# An antibody Fv against beta-L-arabinobiosidase, substitution by substitution

The starting design was an antibody Fv set against the beta-L-arabinobiosidase HypBA2 of Bifidobacterium longum subsp. longum, possibly just one domain of it.

Target sequence: TNVDSASKSTTNVAKDADVTGTTYAEKDTNYPAKNAVDGKTVMESFWGTKGSENKTDTLNIKFKDGKQKIDDIRLYFYQSSSSQTISGYAEPANYKLEYQKDDGTWAPIADQVRTPNYAGANYNRIQFTPVETTTIRVTFTPQAGMAVGVKEIEAYNT

Starting design: VH: QVQLVQSGAEVKKPGASVKVSCKAFGYTFTGHALHWVRQAPGQGLEWVGWINPYSGDTNYAQKFQGRVTMTRDTSISTAYMELSRLRSDDTAVYYCARVRWGYDAFDIWGQGTMVTVSS VL: DIQMTQSPSSVSASVGDRVTIACRASESISSYLNWYQQRPGKAPQLLIYAASRLQSGVPSRFSGSGSGTDFTLTINSLQPEDFATYYCQQSWYYPWTFGGGTKLEIK

The predicted pose of the binder on its target:
Amino acid sequence: TNVDSASKSTTNVAKDADVTGTTYAEKDTNYPAKNAVDGKTVMESFWGTKGSENKTDTLNIKFKDGKQKIDDIRLYFYQSSSSQTISGYAEPANYKLEYQKDDGTWAPIADQVRTPNYAGANYNRIQFTPVETTTIRVTFTPQAGMAVGVKEIEAYNT
Amino acid sequence: QVQLVQSGAEVKKPGASVKVSCKAFGYTFTGHALHWVRQAPGQGLEWVGWINPYSGDTNYAQKFQGRVTMTRDTSISTAYMELSRLRSDDTAVYYCARVRWGYDAFDIWGQGTMVTVSS
Amino acid sequence: DIQMTQSPSSVSASVGDRVTIACRASESISSYLNWYQQRPGKAPQLLIYAASRLQSGVPSRFSGSGSGTDFTLTINSLQPEDFATYYCQQSWYYPWTFGGGTKLEIK
């Protein structure tokens, strides 16, 4: 008898996602948006918003394998305190998680449990009522005087 | 029981300062943002700003920048809003309110503190 | 700043009526639109968050809809306790801003 109650995905469906639609995607040639989905959380592989004149910037993540069921997002921020040559980055003051509905409109992800509740300096885990979607986006409000660096965003069905 | 309890009403003269307190009960104080919203008599609601009680970081509406200071004391789960150089149009009920992370909605409100500024 | 325009400013209705309140944002706020109820002399209370989601403990006769710039709060089968002032509020970008309010009065 097939009992699938423990089948959890260990596949990060955001890896190598299409980041088209990301604001400020290619302005910093060292820290392009694709670094946020390359599967690496190492210190200099991040999407950076330093120099952006936008009040917020949005990372857009279209899954390469189409519609996915997800319930678990992991966000890794870069902080400048870890480098002598890269300055001006800290975790955002706030971030907003949305998924794209079938009709193309956006909705906030429901019933989030964030660990930590505020934007954590490095690692953030967000668990939620599952959604089925092709695309997620995250909109970041930076702290005053700082830019946002995203080392990685991961998405799972756990 | 989750609640926010604010200090009592204040009467001040123009040019003075006021400091309103907001004490949290029944939840982890440092785990949620705390915002301040005011309402002048017979008027709508106006956002003043917020504090991250964990880090102490703040964000103020531009019209209050330079006159408002938000602080907290995590040992007693209490936030403070101080407004200086008071004018008669600062007369309002001042609310603290907890933000529901993820949706950014005010899910718990203090009872309000009336601040009256008159000569 | 994002301006929130609420209409009507007041409405007179009877118990059992269906009431609709509109809220318009001056620019897209996605679905980051909240609705609050405020009874005289009391703090506001959250009714609806994320445009359409009911806060715990709020009766199902309340519903919200909309995205982008145009939003609606609907009260089906109005009850005596529903006579209050209603505010919409955007939480998309700072400063967070409120609509001017809609006072719902018993006819």
């Amino acid at each position: 008898t097939n009992v699938d109650s423990a089948s959890k995905s260990t596949t990060n469906v955001a890896k190598d996602a299409d980041v088209t639609g990301t604001t400020y995607a290619e302005k910093d040639t060292n820290y392009p948006a694709k670094n946020a989905v390359d599967g690496k959380t190492v210190m200099e592989s991040f999407w950076g918003t330093k120099g952006s004149e936008n009040k917020t910037d949005t990372l857009n993540i279209k899954f390469k394998d189409g519609k996915q069921k997800i319930d678990d997002i992991r966000l890794y921020f870069y902080q400048s305190s870890s480098s002598q040559t890269i300055s001006g980055y800290a975790e955002p003051a706030n971030y907003k998680l949305e998924y794209q509905k079938d009709d193309g409109t956006w909705a906030p992800i429901a019933d989030q449990v964030r660990t930590p509740n505020y934007a954590g300096a490095n690692y953030n885990r967000i668990q939620f009522t599952p959604v089925e979607t092709t695309t997620i986006r995250v909109t970041f409000t930076p702290q005053a005087g700082m830019a946002v660096g995203v080392k990685e965003i991961e998405a799972y069905n756990t | 029981q989750v609640q926010l309890v604010q200090s009592g009403a204040e009467v001040k003269k123009p040019g003075a300062s006021v400091k309103v307190s907001c004490k949290a009960f029944g939840y982890t104080f440092t785990g949620h943002a705390l915002h301040w919203v005011r309402q002048a008599p017979g008027q709508g609601l106006e956002w003043v700003g917020w504090i991250n009680p964990y880090s102490g970081d703040t964000n103020y509406a531009q019209k209050f920048q330079g006159r408002v200071t938000m602080t907290r004391d995590t040992s007693i789960s209490t936030a403070y809003m101080e407004l200086s150089r008071l004018r008669s149009d600062d007369t309002a009920v001042y609310y603290c309110a907890r933000v529901r992370w993820g949706y950014d909605a005010f899910d718990i409100w203090g009872q309000g503190t009336m601040v009256t500024v008159s000569s | 700043d994002i301006q929130m325009t609420q209409s009507p400013s007041s409405v007179s209705a009877s118990v059992g009526d269906r009431v609709t309140i509109a809220c318009r944002a001056s620019e897209s706020i996605s679905s980051y639109l909240n609705w609050y109820q405020q009874r005289p002399g009391k703090a506001p209370q959250l009714l609806i968050y994320a445009a359409s989601r009911l806060q715990s403990g709020v009766p199902s006769r309340f519903s919200g809809s909309g995205s982008g710039t145009d939003f609606t709060l609907t009260i089906n089968s109005l009850q005596p306790e529903d006579f209050a002032t209603y505010y919409c509020q955007q939480s998309w970008y700072y400063p967070w801003t409120f609509g001017g309010g809609t006072k719902l009065e018993i006819k």

All structures and binding changes were computed, and none was measured in the laboratory. HC and LC mark the binder's heavy and light chains, each numbered sequentially.

The heavy chain gathered around target loop residues Asn117 and Tyr118, using HC Gly31, Tyr54 and Trp101. HC Arg100 and Asp104 formed salt bridges with target Asp111 and Lys96, respectively. The light chain covered the strands carrying target Lys96, Glu98 and Pro108 and reached target Lys55 and Thr56. Each trial was compared with the best design so far, the baseline.

## Trial 1

Alanine went in place of HC Gly102, which grazed target Gln112 and Arg114 from CDR-H3. The substitution was expected to leave binding about as it was. The added methyl rested against target Gln112, but the HC Arg100 salt bridge disappeared, perhaps offsetting it. Glycine stayed.

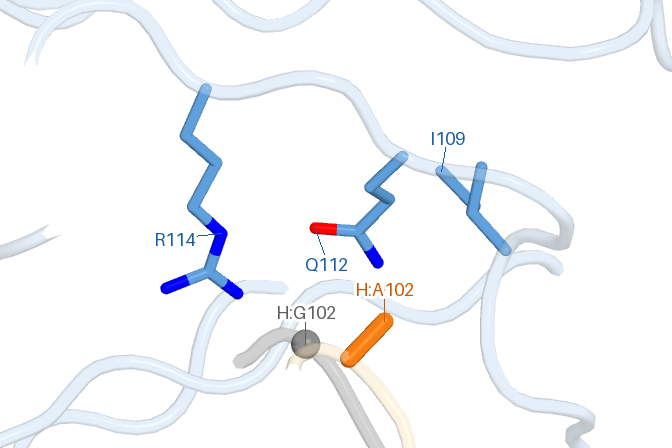
Alanine (orange) in place of HC Gly102 (gray), with target Ile109, Gln112 and Arg114 (blue). Throughout, dashed lines are the polar contacts of just the one model drawn; only those that persist from model to model count as bonds in the text.

## Trial 2

Asparagine went in place of HC Tyr54, which lay against target Tyr118 from CDR-H2, and tyrosine in place of LC Trp96, a CDR-L3 residue without a stable target contact. Relative to the baseline, predicted affinity was raised, and both were carried forward.

HC Asn54 kept the packing and added a hydrogen bond to target Tyr118. LC Tyr96 and Tyr94 both hydrogen-bonded to target Asn94. These bonds may have outweighed the loss of both original salt bridges, although neither substitution was tested alone.

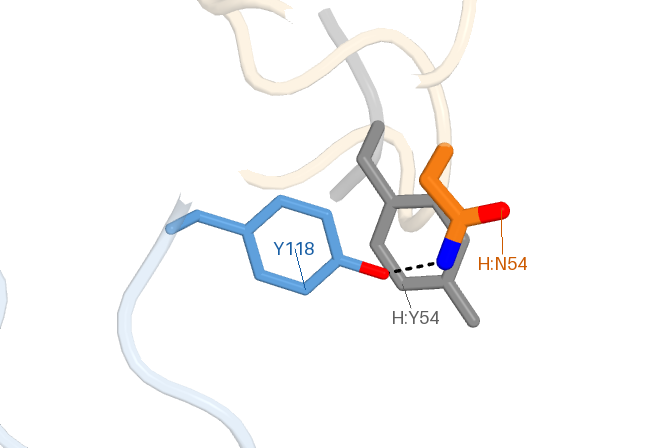
Asparagine in place of HC Tyr54, with target Tyr118.

## Trial 3

This trial put glycine in place of HC Ala33 in CDR-H1, asparagine in place of HC Asp57 in CDR-H2, and tryptophan in place of LC Tyr96. The alanine had no lasting contact, the aspartate sat near like-charged target Glu91, and the tyrosine bonded to target Asn94. Once these were introduced, the modelled interaction weakened, so the baseline stood.

None of the new residues engaged the target steadily. Both tyrosine bonds to target Asn94 vanished, a plausible cause, since tryptophan lacks tyrosine's hydroxyl.

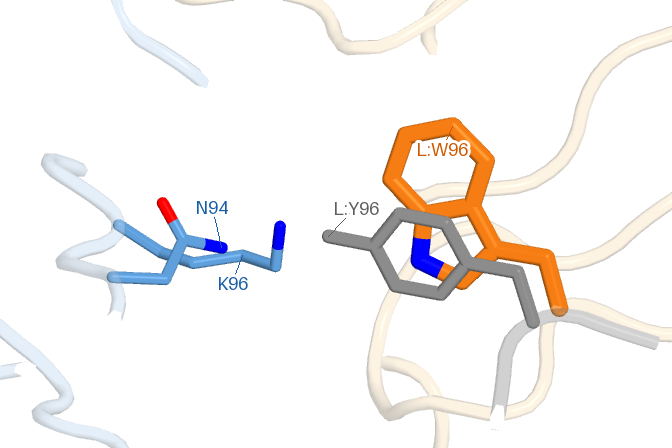
Tryptophan in place of LC Tyr96, with target Asn94 and Lys96.

## Trial 4

Serine went in place of HC Ala33, asparagine in place of HC Asp57, and threonine in place of LC Tyr93, whose CDR-L3 ring touched target Lys55, Thr56 and Thr141. Together they were expected to leave binding much the same, and were not kept.

HC Ser33 found no partner, HC Asn57 hydrogen-bonded to target Gln143, and LC Thr93 only brushed target Thr56. The new bond and lost packing may have balanced.

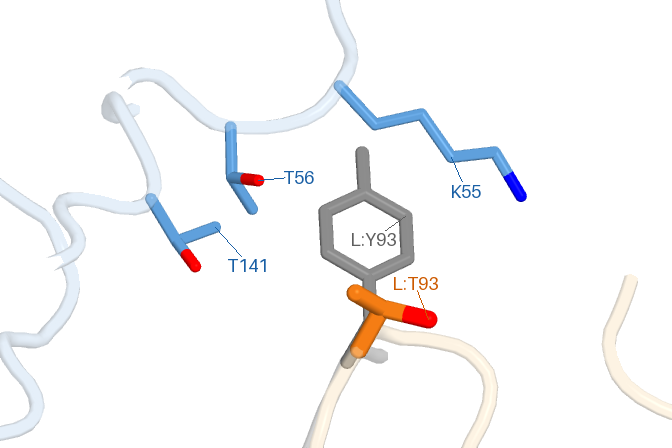
Threonine in place of LC Tyr93, with target Lys55, Thr56 and Thr141.

## Trial 5

Tyrosine in place of HC Asn59, an unengaged CDR-H2 residue, accompanied tryptophan in place of LC Tyr96, a partner of target Asn94. Computed affinity was lowered relative to the baseline, and the pair was dropped.

HC Tyr59 settled against target Ala93, but both tyrosine bonds to target Asn94 were lost, as was the HC Asn54 bond to target Tyr118. The added packing apparently could not compensate.

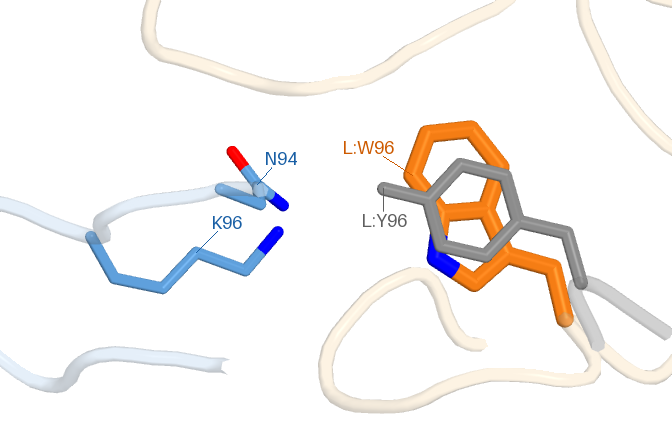
Tryptophan in place of LC Tyr96, with target Asn94 and Lys96.

## Trial 6

Glutamate went in place of HC Asp104, which by then only skimmed target Asn94 and Lys96 from CDR-H3, and tryptophan in place of the hydrogen-bonding LC Tyr96. With these introduced, the predicted interaction weakened, and neither was retained.

The longer acid gained no firmer contact, and LC position 96 lost its bond to target Asn94. Three weaker variants now shared LC Trp96, and each lost the HC Tyr103 bond to the backbone of target Ile109. That implicated the tryptophan without isolating it.

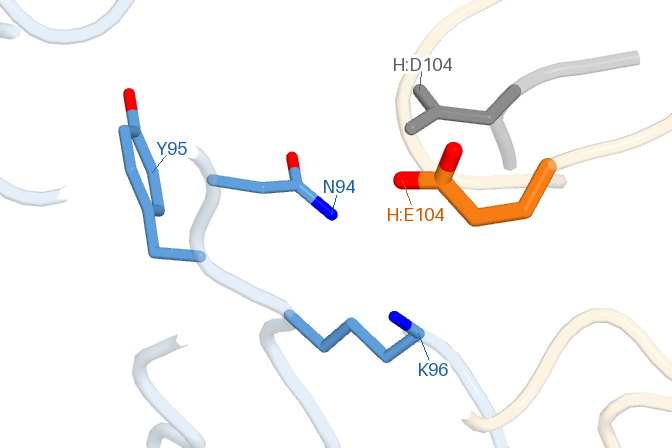
Glutamate in place of HC Asp104, with target Asn94, Tyr95 and Lys96.

## Trial 7

Asparagine went in place of HC Asp57, near target Glu91; tyrosine in place of HC Arg100, by then without a steady partner in CDR-H3; and threonine in place of LC Tyr93, which rested on target Lys55, Thr56 and Thr141. The set was expected to improve binding slightly and became the baseline.

HC Asn57 bonded to target Gln143, while HC Tyr100 stayed unengaged. LC Thr93 made only light contact, but neighbouring LC Tyr94 gained a backbone hydrogen bond to target Lys55. Relief of charge repulsion may have helped, although the same asparagine and threonine had brought no gain in trial 4.

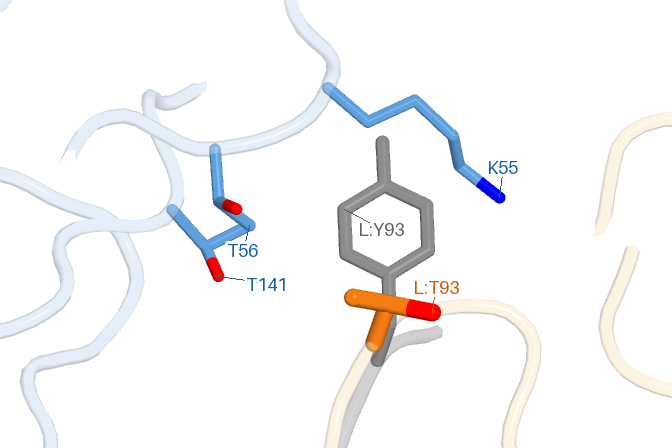
Threonine in place of LC Tyr93, with target Lys55, Thr56 and Thr141.

## Trial 8

CDR-H3 received tryptophan in place of HC Tyr100, glutamine in place of HC Trp101, and alanine in place of HC Gly102. Of the old residues, only HC Trp101 made firm contact, with target Asn117 and Tyr118. Predicted affinity was neither clearly raised nor lowered, so the baseline remained.

HC Gln101 kept that packing and bonded to the backbone of target Ala93. HC Ala102 met target Gln112 and Arg114, while HC Trp100 hardly reached the target. The contacts did not explain the lack of gain.

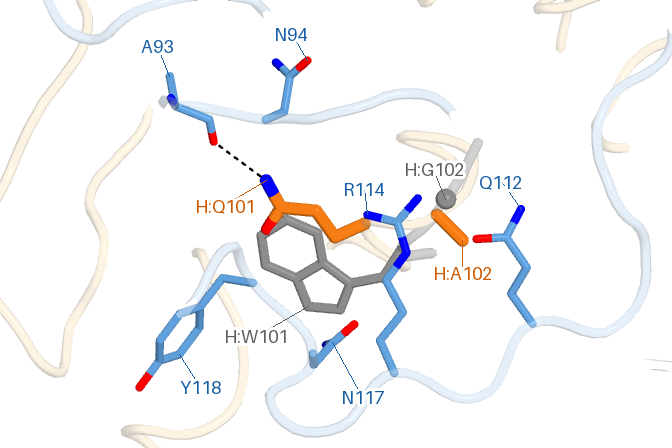
Glutamine in place of HC Trp101 and alanine in place of HC Gly102, with target Ala93, Gln112, Arg114, Asn117 and Tyr118.

## Trial 9

Serine went in place of the unengaged HC Ala33, and tyrosine in place of HC Trp101, against target Asn117 and Tyr118. Once they were introduced, the modelled interaction persisted essentially unaltered, and neither was kept.

HC Ser33 again found no partner. HC Tyr101 bonded to the backbone of target Asn117 but no longer packed against target Tyr118, possibly an even trade.

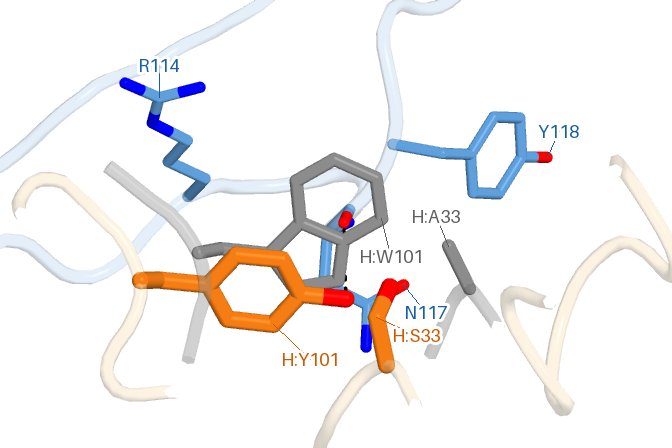
Tyrosine in place of HC Trp101 and serine in place of HC Ala33, with target Arg114, Asn117 and Tyr118.

## Trial 10

Aspartate returned in place of HC Asn57, the partner of target Gln143, and arginine in place of the unengaged HC Tyr100. These reversions were expected to leave binding roughly unchanged and were not adopted.

HC Asp57 again sat near target Glu91, and HC Arg100 made no stable contact. Any repulsion was probably small, or offset by a new salt bridge between LC Asp1 and target Lys55.

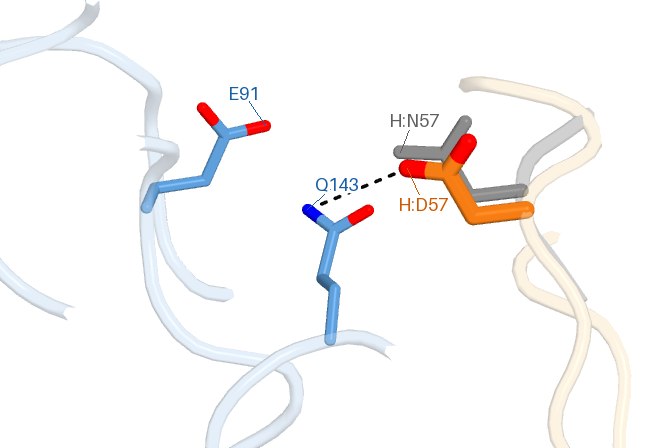
Aspartate in place of HC Asn57, with target Glu91 and Gln143.

## Trial 11

The sole substitution was histidine in place of HC Trp101, which lay against target Asn117 and Tyr118. Computed affinity stayed about level with the baseline, which kept its tryptophan.

Histidine preserved both contacts and bonded to the backbone of target Asn117, suggesting that this site did not require a large ring.

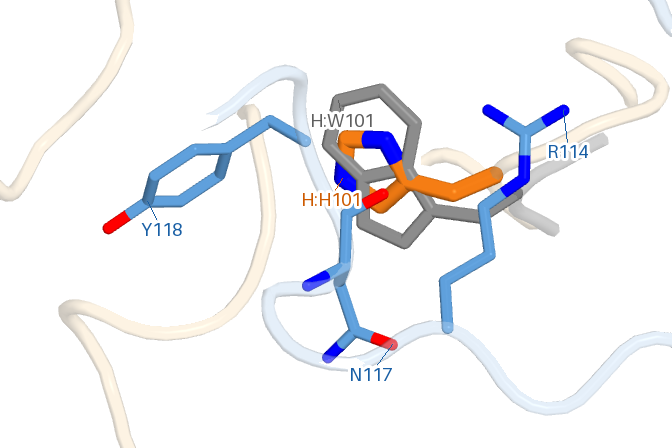
Histidine in place of HC Trp101, with target Arg114, Asn117 and Tyr118.

## Trial 12

Arginine went in place of HC Ser55 in CDR-H2 and isoleucine in place of HC Val99 in CDR-H3, both previously unengaged. With them came histidine in place of HC Trp101, beside target Asn117 and Tyr118, and tryptophan in place of LC Arg53, a CDR-L2 residue salt-bridged to target Asp111. Once all four were introduced, the predicted interaction strengthened, giving a new baseline.

HC Arg55 formed a salt bridge with target Glu91, and LC Trp53 covered nonpolar target Pro108, Ile109 and Ala110. HC Ile99 made no steady contact, and HC His101 repeated contacts that had brought no gain alone. The charge pair and hydrophobic packing were thus the likeliest contributors, in unknown proportions.

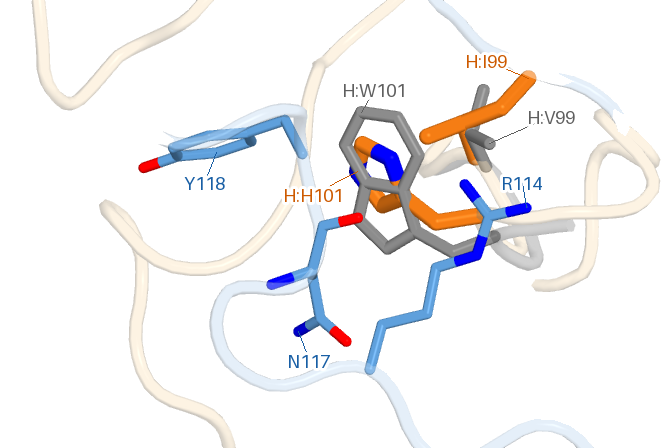
Histidine in place of HC Trp101 and isoleucine in place of HC Val99, with target Arg114, Asn117 and Tyr118.

## Trial 13

Valine in place of HC Asn52 and tryptophan in place of HC Asn54 changed two CDR-H2 residues touching target Tyr118. They were expected to leave binding about where it stood, and were set aside.

Both still packed against target Tyr118, suggesting tolerance of varied side chains there. LC Trp53 lost contact with target Pro108 and Ile109, perhaps balanced by new light-chain contacts elsewhere.

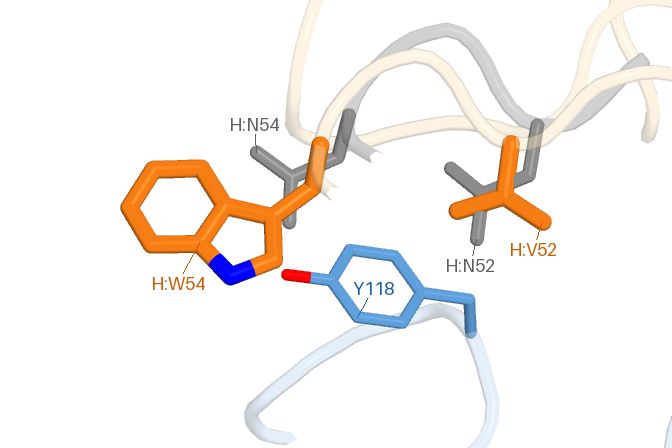
Tryptophan in place of HC Asn54 and valine in place of HC Asn52, with target Tyr118.

## Trial 14

Glutamine went in place of HC His101, which touched target Asn117 and Tyr118 and bonded to the former's backbone. Relative to the baseline, predicted affinity was neither appreciably raised nor lowered, and histidine stayed. Glutamine reproduced those contacts, probably because its amide can also donate a hydrogen bond.

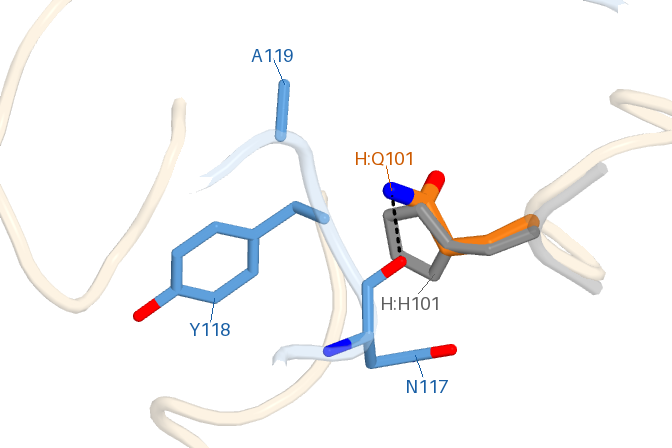
Glutamine in place of HC His101, with target Asn117, Tyr118 and Ala119.

## What the predictions favored

The best design came from trial 12 and also carried the substitutions from trials 2 and 7. It was predicted to bind far better than the start, with a confidently modelled interface.

Final design: VH: QVQLVQSGAEVKKPGASVKVSCKAFGYTFTGHALHWVRQAPGQGLEWVGWINPNRGNTNYAQKFQGRVTMTRDTSISTAYMELSRLRSDDTAVYYCARIYHGYDAFDIWGQGTMVTVSS VL: DIQMTQSPSSVSASVGDRVTIACRASESISSYLNWYQQRPGKAPQLLIYAASWLQSGVPSRFSGSGSGTDFTLTINSLQPEDFATYYCQQSWTYPYTFGGGTKLEIK

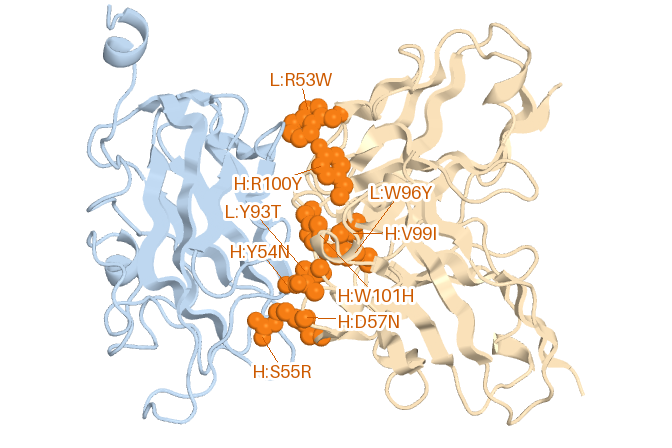
The whole final complex, with the target pale blue, the binder pale orange and side chains that differ from the start as orange spheres.

On the light chain, the predictions favored tyrosines at LC 94 and 96 near target Asn94, although only LC Tyr94 retained that bond in the final model. Aromatic LC Tyr32 and Trp92 packed against target Lys96, and LC Trp53 suited the nonpolar stretch from target Pro108 to Ala110.

On the heavy chain, they favored complementary charges, with HC Arg55 facing target Glu91 and HC Asp104 facing target Lys96. HC Tyr103, never varied, bonded to the target backbone at Ile109, Asp111 and Gln112. Around target Asn117 and Tyr118 the requirements were looser: HC 101 accepted tryptophan, histidine, glutamine or tyrosine, and HC 52 and 54 accepted polar or hydrophobic residues.

The clearest thing to avoid was tryptophan at LC 96, present in every variant predicted to weaken binding. Extra bulk at HC 102 brought no predicted benefit, even though it added contact.